Client: My target is a DUF7793 domain-containing protein from Flavobacteriales, possibly just one domain of it: MKAQNFDIETKISFITKLDDDMVRVEVKKNVEPELEDLEENYNAYQTLFKAQRLYFLIVFNEGSNTSLEVRNQFASQKRSSFKIAEAIVVQSMPHKLIANFVLKVQKPKHKMQVFNNEKEALDWLLYQRENQTK

The starting design is a 70-residue minibinder: SIEDDLTDEELREYLEKDLKEKKEVLKEMKEFYKENKDKWDPDVLRALMRLIRHVEEIIKEIKERLKELQ

Predicted starting complex, target first:
Amino acid sequence: MKAQNFDIETKISFITKLDDDMVRVEVKKNVEPELEDLEENYNAYQTLFKAQRLYFLIVFNEGSNTSLEVRNQFASQKRSSFKIAEAIVVQSMPHKLIANFVLKVQKPKHKMQVFNNEKEALDWLLYQRENQTK
Amino acid sequence: SIEDDLTDEELREYLEKDLKEKKEVLKEMKEFYKENKDKWDPDVLRALMRLIRHVEEIIKEIKERLKELQ
Repeated sequence: MKAQNFDIETKISFITKLDDDMVRVEVKKNVEPELEDLEENYNAYQTLFKAQRLYFLIVFNEGSNTSLEVRNQFASQKRSSFKIAEAIVVQSMPHKLIANFVLKVQKPKHKMQVFNNEKEALDWLLYQRENQTK
Repeated sequence: SIEDDLTDEELREYLEKDLKEKKEVLKEMKEFYKENKDKWDPDVLRALMRLIRHVEEIIKEIKERLKELQ
């Protein structure tokens, strides 16, 4: 368990408000999220944020089932209009390659990209936010 | 979903394209599994196999929907 300071803990994650419109979601080890768990996270976002749409930094921990977690994150698209852009951080190059297969299968409508480095993922989100109006 | 706003003809074309793309991704995933099954961590391999099974189910569903549009 490598959780740091966070604003809200849900069953499946540690959630941190990074900015008025940007959230970091650290997914716990060895979880298999169900729809009600994803709804709990959505309610947590509503508690922390007044903004109607958010930038998401999703961080998967070592030992998590990364392809399943990425698929489940996409499956929570019930409120996909809530997501402006989503950067997904996985732990290794093999995990990144598998997550990219998930994205090819699910074809999310919002901007999504997979990284194996959290700093690069955050930089990408900041770039997307700077260029949103285009 | 995007599909809800399509005519039957447009939906058939969308599904045929989606089917082709899913079959190509499935082939890539299976080749990737074979190439790496002796090298990678079991958790990674399990994740890939679950995705393969999921895509196989998606393909089955697309084929069934195409039959309904005949």

How does it sit?

Consultant: Every structure and outcome here is a computed prediction, not a laboratory measurement. Two binder helices lie against a largely hydrophobic target helix. Binder M29, F32 and L51 gather around target F101, while binder W40, V44 and L48 cover the stretch from target P94 to I98. Binder E21, E28 and R50 form salt bridges with target K107, K104 and E32, respectively.

Client: In the binder, K22 hydrogen-bonds to the backbone of target V105, while D18 and A47 have no steady partner. How do you rate D18E, K22F and A47G for binding?

Consultant: Harmful, most likely. E18 gains a salt bridge to target K107, and F22 still touches V105. The ring cannot donate lysine's hydrogen bond, which may explain the loss.

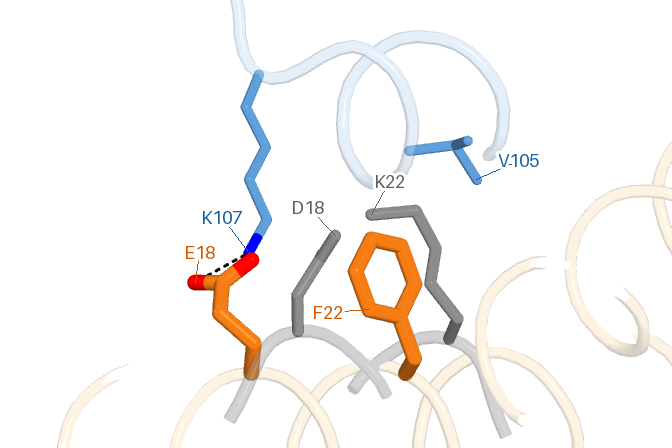
K22F and D18E beside target V105 and K107, with old side chains gray, new ones orange and target residues blue. Each close-up shows one of several predicted models, with close polar atoms joined by dashes; only those that persist from model to model count as bonds in the text.

Client: Can you tell me whether K22Y, L48E and R50I damage the interface? The original residues meet target V105, I98 and E32, respectively.

Consultant: Yes, binding likely suffers badly, and no reliable pose emerges. Putting a carboxylate against hydrophobic I98 is one plausible cause.

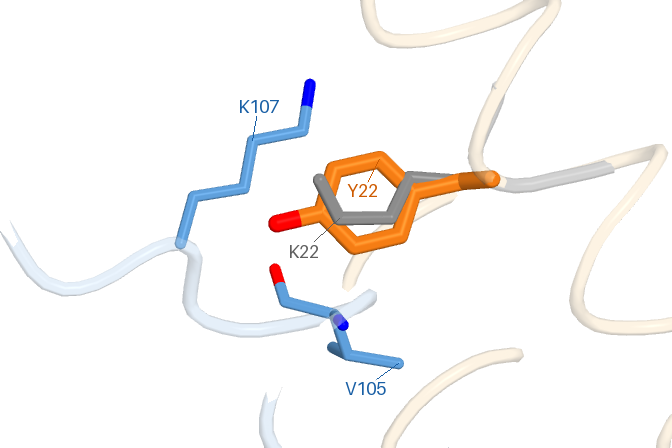
K22Y, overlaid on the earlier pose, with target V105 and K107.

Client: Binder F32 rests on target L97 and F101, and H54 has no stable contact. Do F32A and H54Q reduce affinity?

Consultant: No, predicted affinity increases, and this variant becomes the incumbent, the design that further mutations build on. A32 still touches F101, binder L48 now reaches it too, and Q54 has no steady partner. Less bulk may let the helices settle around F101, though neither mutation is tested alone.

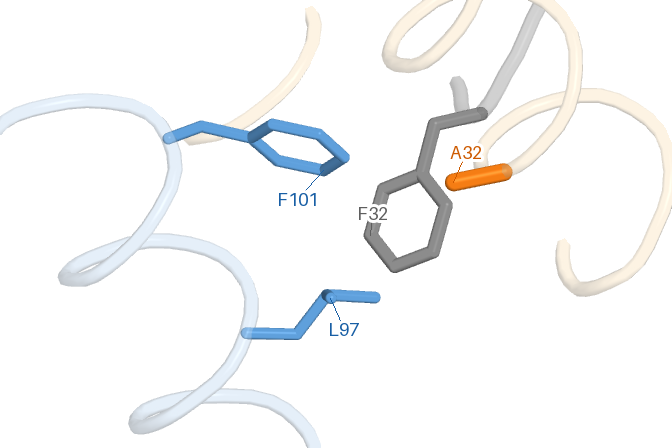
F32A with target L97 and F101.

Client: Rank E21D with E28L against the incumbent. E21 pairs with target K107, while E28 pairs with K104 and lies against F101.

Consultant: They look equivalent in predicted binding, so the incumbent stays. D21 keeps its salt bridge and L28 keeps only F101, suggesting that the bridge to K104 is dispensable here.

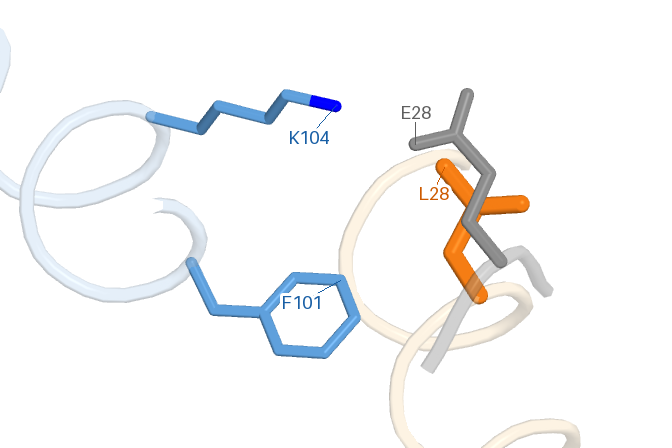
E28L with target F101 and K104.

Client: Rate E28V with W40V. E28 touches target F101 and K104, and W40, in the binder's loop, covers P94 and L97.

Consultant: Very harmful, most likely, with no dependable placement for the binder. Valine probably cannot cover tryptophan's patch, and it also suits a helix less well than glutamate does.

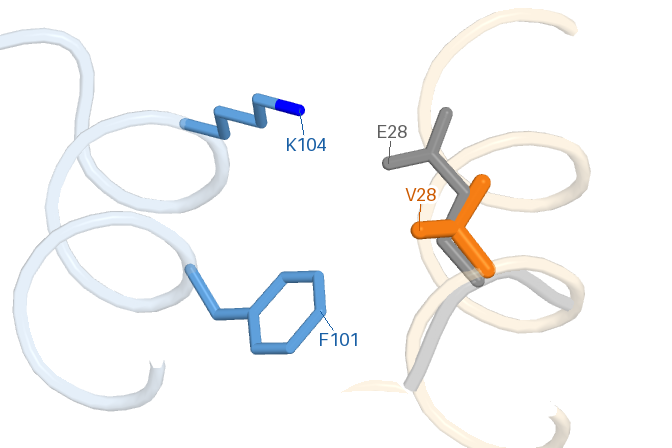
E28V, superimposed on the earlier pose, with target F101 and K104.

Client: Binder A32, L48 and L51 all touch target F101, with L48 also on I98 and L51 on V102. Do A32I, L48Y and L51F damage the interface?

Consultant: Yes, binding likely suffers severely. Those contacts persist and F51 adds target L68 and V105, but binder V55 loses V105. The contacts alone don't explain so large a drop, though three enlarged side chains may crowd F101.

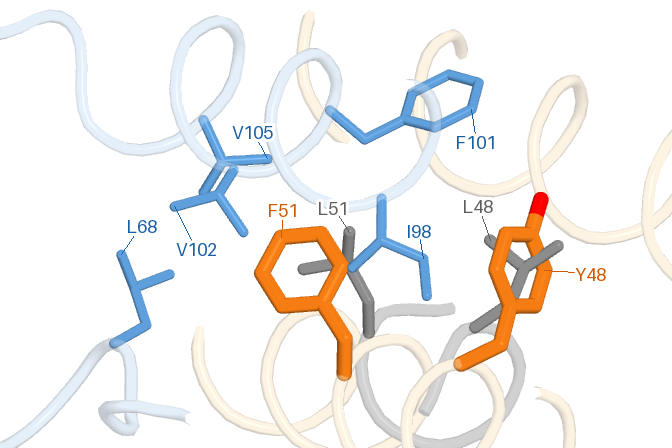
L51F and L48Y with target L68, I98, F101, V102 and V105.

Client: Do K22I and A32W reduce affinity? K22 holds the backbone of target V105, and A32 sits against F101.

Consultant: Yes, predicted affinity falls sharply, and the pose becomes uncertain. Isoleucine's side chain cannot hydrogen-bond, and tryptophan may be too bulky beside F101.

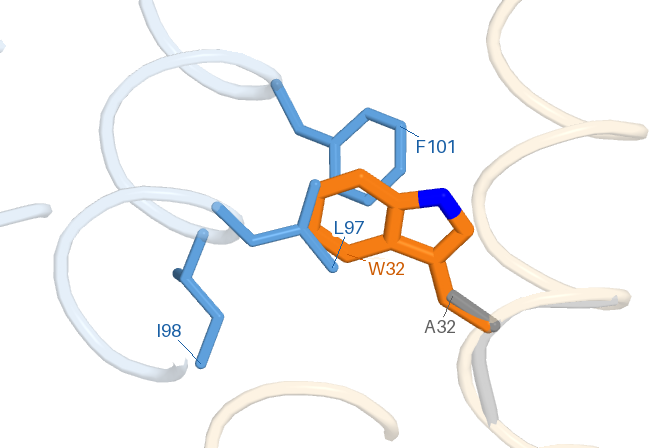
A32W, laid onto the earlier pose, with target L97, I98 and F101.

Client: Rank D18P, K22A and L51M against the incumbent, where D18 pairs with target K107, K22 bonds to V105, and L51 touches F101 and V102.

Consultant: The incumbent is predicted to bind far more strongly, and the variant finds no convincing pose. Proline may disrupt the first helix, while alanine gives up the hydrogen bond.

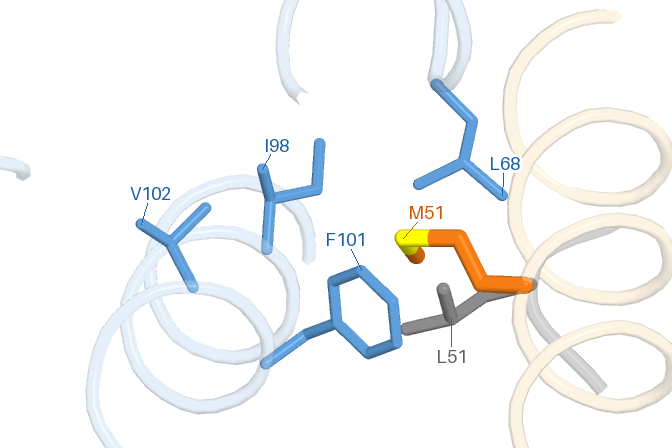
L51M with target L68, I98, F101 and V102.

Client: Rate M29D, W40L and L48V. Between them, the current residues cover target P94, L97, I98 and F101.

Consultant: Very harmful, most likely. No trustworthy arrangement emerges, perhaps because two hydrophobic side chains shrink just as a charge arrives beside F101.

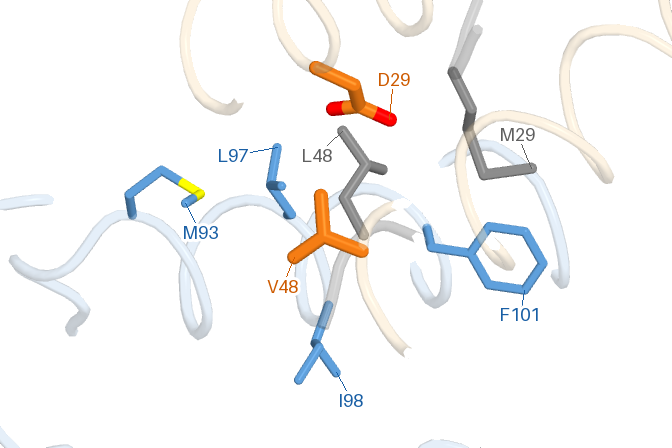
L48V and M29D with target M93, L97, I98 and F101.

Client: Binder E28 and M29 both lean on target F101, and A47 grazes I98. Would E28Q, M29R and A47V damage the interface?

Consultant: Yes, binding likely suffers greatly, and the new contacts cannot be assigned. I suspect the charged arginine next to F101, but the other mutations could contribute.

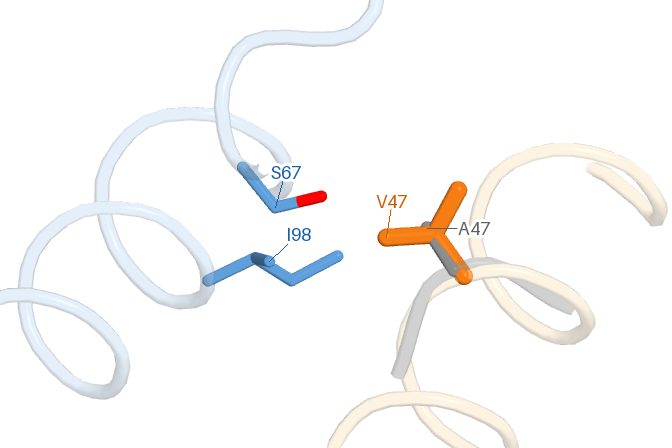
A47V, overlaid on the earlier pose, with target S67 and I98.

Client: Do A32N, L48W and L51W reduce affinity? All three positions currently border target F101.

Consultant: Yes, modelled affinity decreases. N32 keeps F101, W48 adds target L97 and a hydrogen bond to the P94 backbone, and W51 leaves F101 while reaching T66, L68 and I98. The large rings may spread farther yet fit less well.

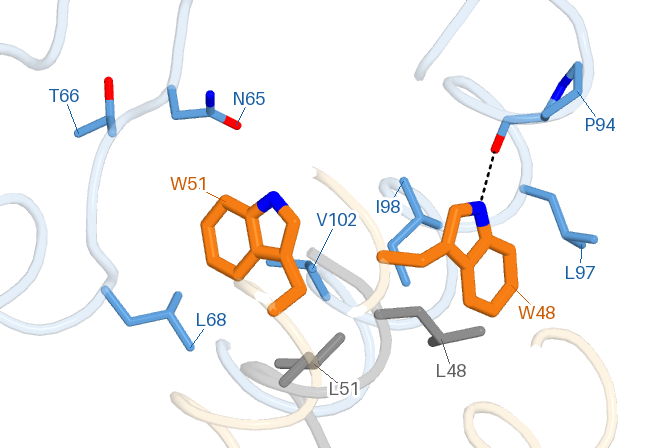
L51W and L48W with target N65, T66, L68, P94, L97, I98 and V102.

Client: In the incumbent, R50 only brushes target N65 and L68, while L51 meets F101 and V102. Which binds more strongly, that design or R50M with L51Y?

Consultant: Neither, as the predictions look equivalent. M50 has no steady partner, Y51 trades F101 for V105, and binder Q54 hydrogen-bonds to target R71. Gains and losses may cancel.

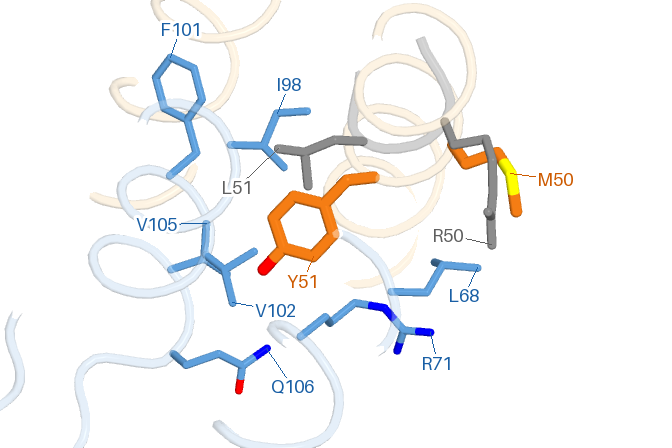
L51Y and R50M with target L68, R71, I98, F101, V102, V105 and Q106.

Client: Rate K22R with V44I. K22 bonds to target V105, and V44, on the second helix, touches P94, H95 and I98.

Consultant: Neutral, most likely. I44 loses H95, while R22 keeps the backbone hydrogen bond and, like lysine, sits near positively charged K107. A long hydrogen-bond donor seems to suit this position.

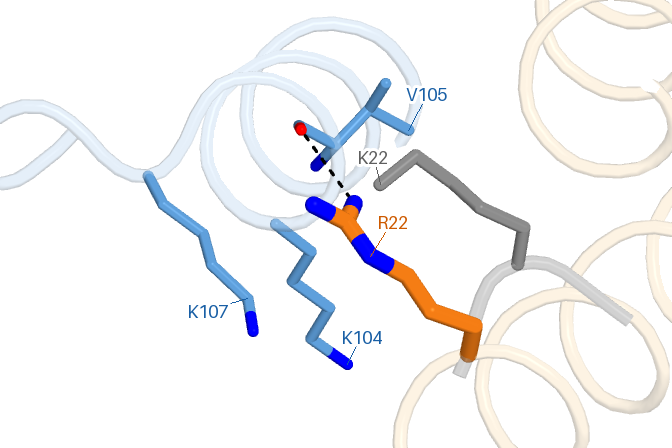
K22R with target K104, V105 and K107.

Client: Do E28Q, A32I and L51M damage the interface? Each current residue touches target F101, and E28 also pairs with K104.

Consultant: Yes, binding likely suffers. Q28 hydrogen-bonds to K104 and I32 stays on F101, but M51 shifts toward target L68 and V105. Both it and binder L48 lose F101, so looser packing around that ring may be responsible.

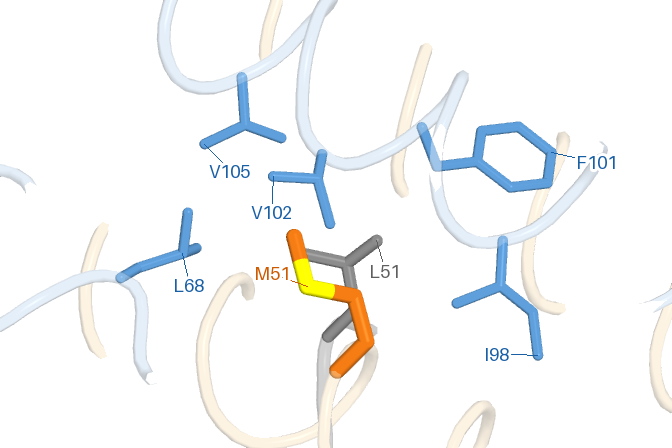
L51M with target L68, I98, F101, V102 and V105.

Client: Binder M29 and L51 contact target F101 from different helices. Do M29K and L51W reduce affinity?

Consultant: Yes, expected affinity drops steeply, with no credible pose. That now holds for aspartate, arginine and lysine at binder position 29, suggesting that charge is unwelcome there, although each comes with other mutations.

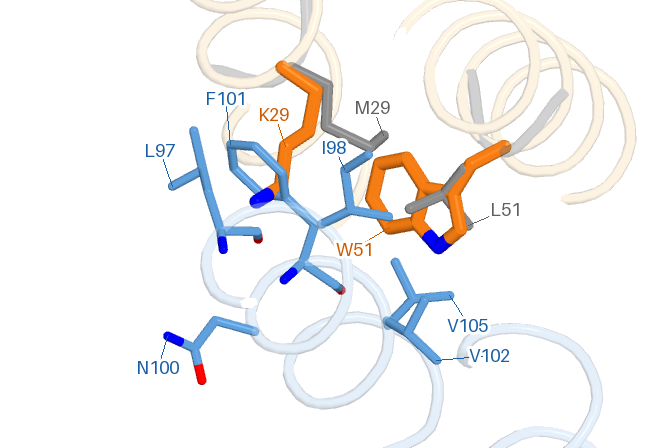
L51W and M29K, placed on the earlier pose, with target L97, I98, N100, F101, V102 and V105.

Client: At those same two neighbours of target F101, rank M29A with L51F against the incumbent.

Consultant: Their predicted binding looks equivalent, so neither mutation is kept. Both new residues touch F101. Binder F51 and V25 gain target V105 as V55 loses it, and binder R50 pairs with target E32. A small nonpolar residue at position 29 seems sufficient.

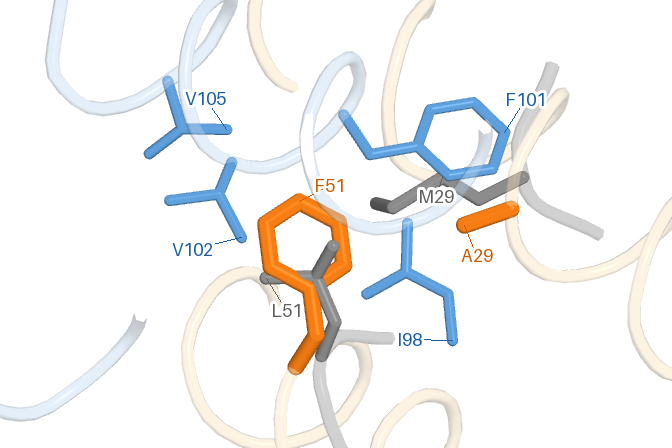
L51F and M29A with target I98, F101, V102 and V105.

Client: Rate I2V, M29A and A47L. I2, near the binder's N-terminus, has no steady contact, M29 touches target F101, and A47 grazes I98.

Consultant: Beneficial, most likely, and all three pass into the new incumbent. V2 brushes target K109, A29 keeps F101, and L47 rests against N65. Binder V25 gains target V105, and R50 pairs with target E32. Those last two gains also appear in the previous, neutral variant, so leucine's longer reach is a plausible but unproven explanation.

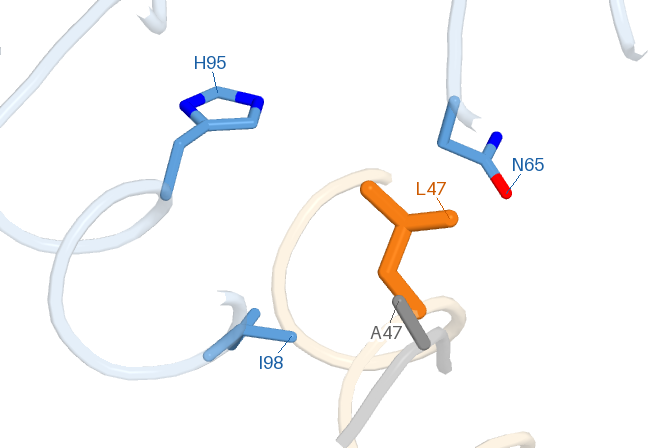
A47L with target N65, H95 and I98.

Client: Would K22A, R50N and Q54L damage this interface? K22 bonds to target V105, R50 pairs with E32, and Q54 skims S67 and L68.

Consultant: Yes, binding likely suffers heavily. A22 and N50 lose steady contact with the target. L54 settles on L68, which apparently cannot make up for two lost polar links.

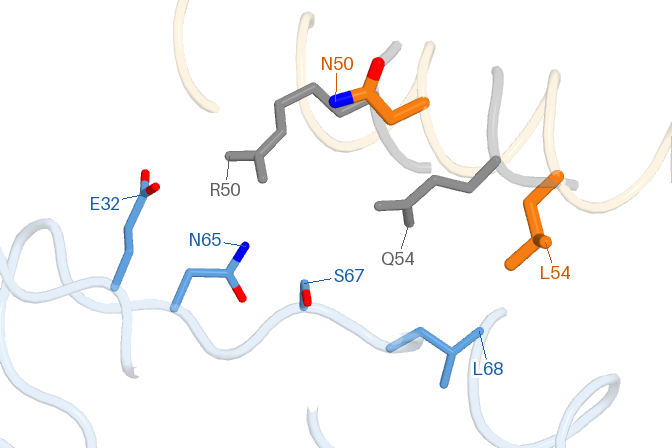
Q54L and R50N with target E32, N65, S67 and L68.

Client: Do V25Q, L47H and R50G reduce affinity? V25 lies on target K104 and V105, L47 meets N65, and R50 pairs with E32.

Consultant: Yes, predicted affinity decreases greatly. Q25 adds a hydrogen bond to the K104 backbone and H47 touches N65 and I98, but the salt bridge goes, and binder E28, A32 and L48 all lose target F101. Glycine may loosen the second helix, or glutamine may shift the first.

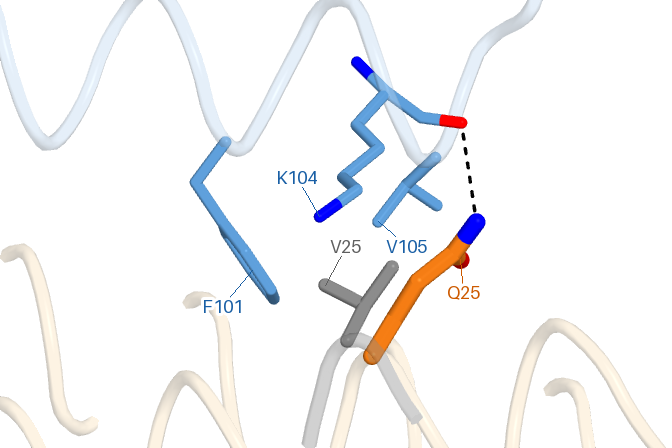
V25Q with target F101, K104 and V105.

Client: Which design comes out best overall?

Consultant: The incumbent carrying I2V, M29A, F32A, A47L and H54Q. It is predicted to bind better than the start, and its modelled interface is confident. Its sequence is: SVEDDLTDEELREYLEKDLKEKKEVLKEAKEAYKENKDKWDPDVLRLLMRLIRQVEEIIKEIKERLKELQ

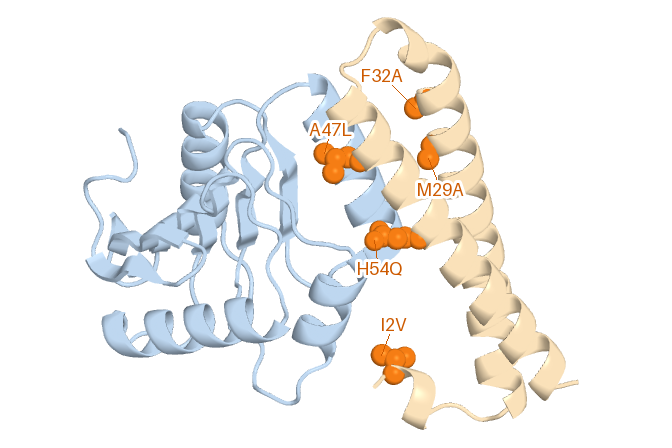
The whole final complex, with the target pale blue, the binder pale orange and side chains that differ from the start as orange spheres.

Client: What does this target want from a binder?

Consultant: The predictions favor a snug nonpolar cradle for target F101, with alanines at binder positions 29 and 32 and leucines at 48 and 51. Position 51 can also take phenylalanine or tyrosine in some combinations, whereas every variant replacing L48 fares worse. Around that core, binder W40 covers target P94 and L97, V25 meets K104 and V105, and L47 reaches N65.

At the edges, they favor lysine or arginine at binder position 22 to bond with the backbone of target V105, acidic residues at 18 and 21 facing target K107, and R50 facing target E32. The salt bridge from binder E28 appears less important.

They disfavor charge at binder positions 29 and 48, several enlarged side chains around F101 at once, a smaller residue at 40, and proline or glycine within the helices. Because the mutations come in groups, each of these preferences remains an inference.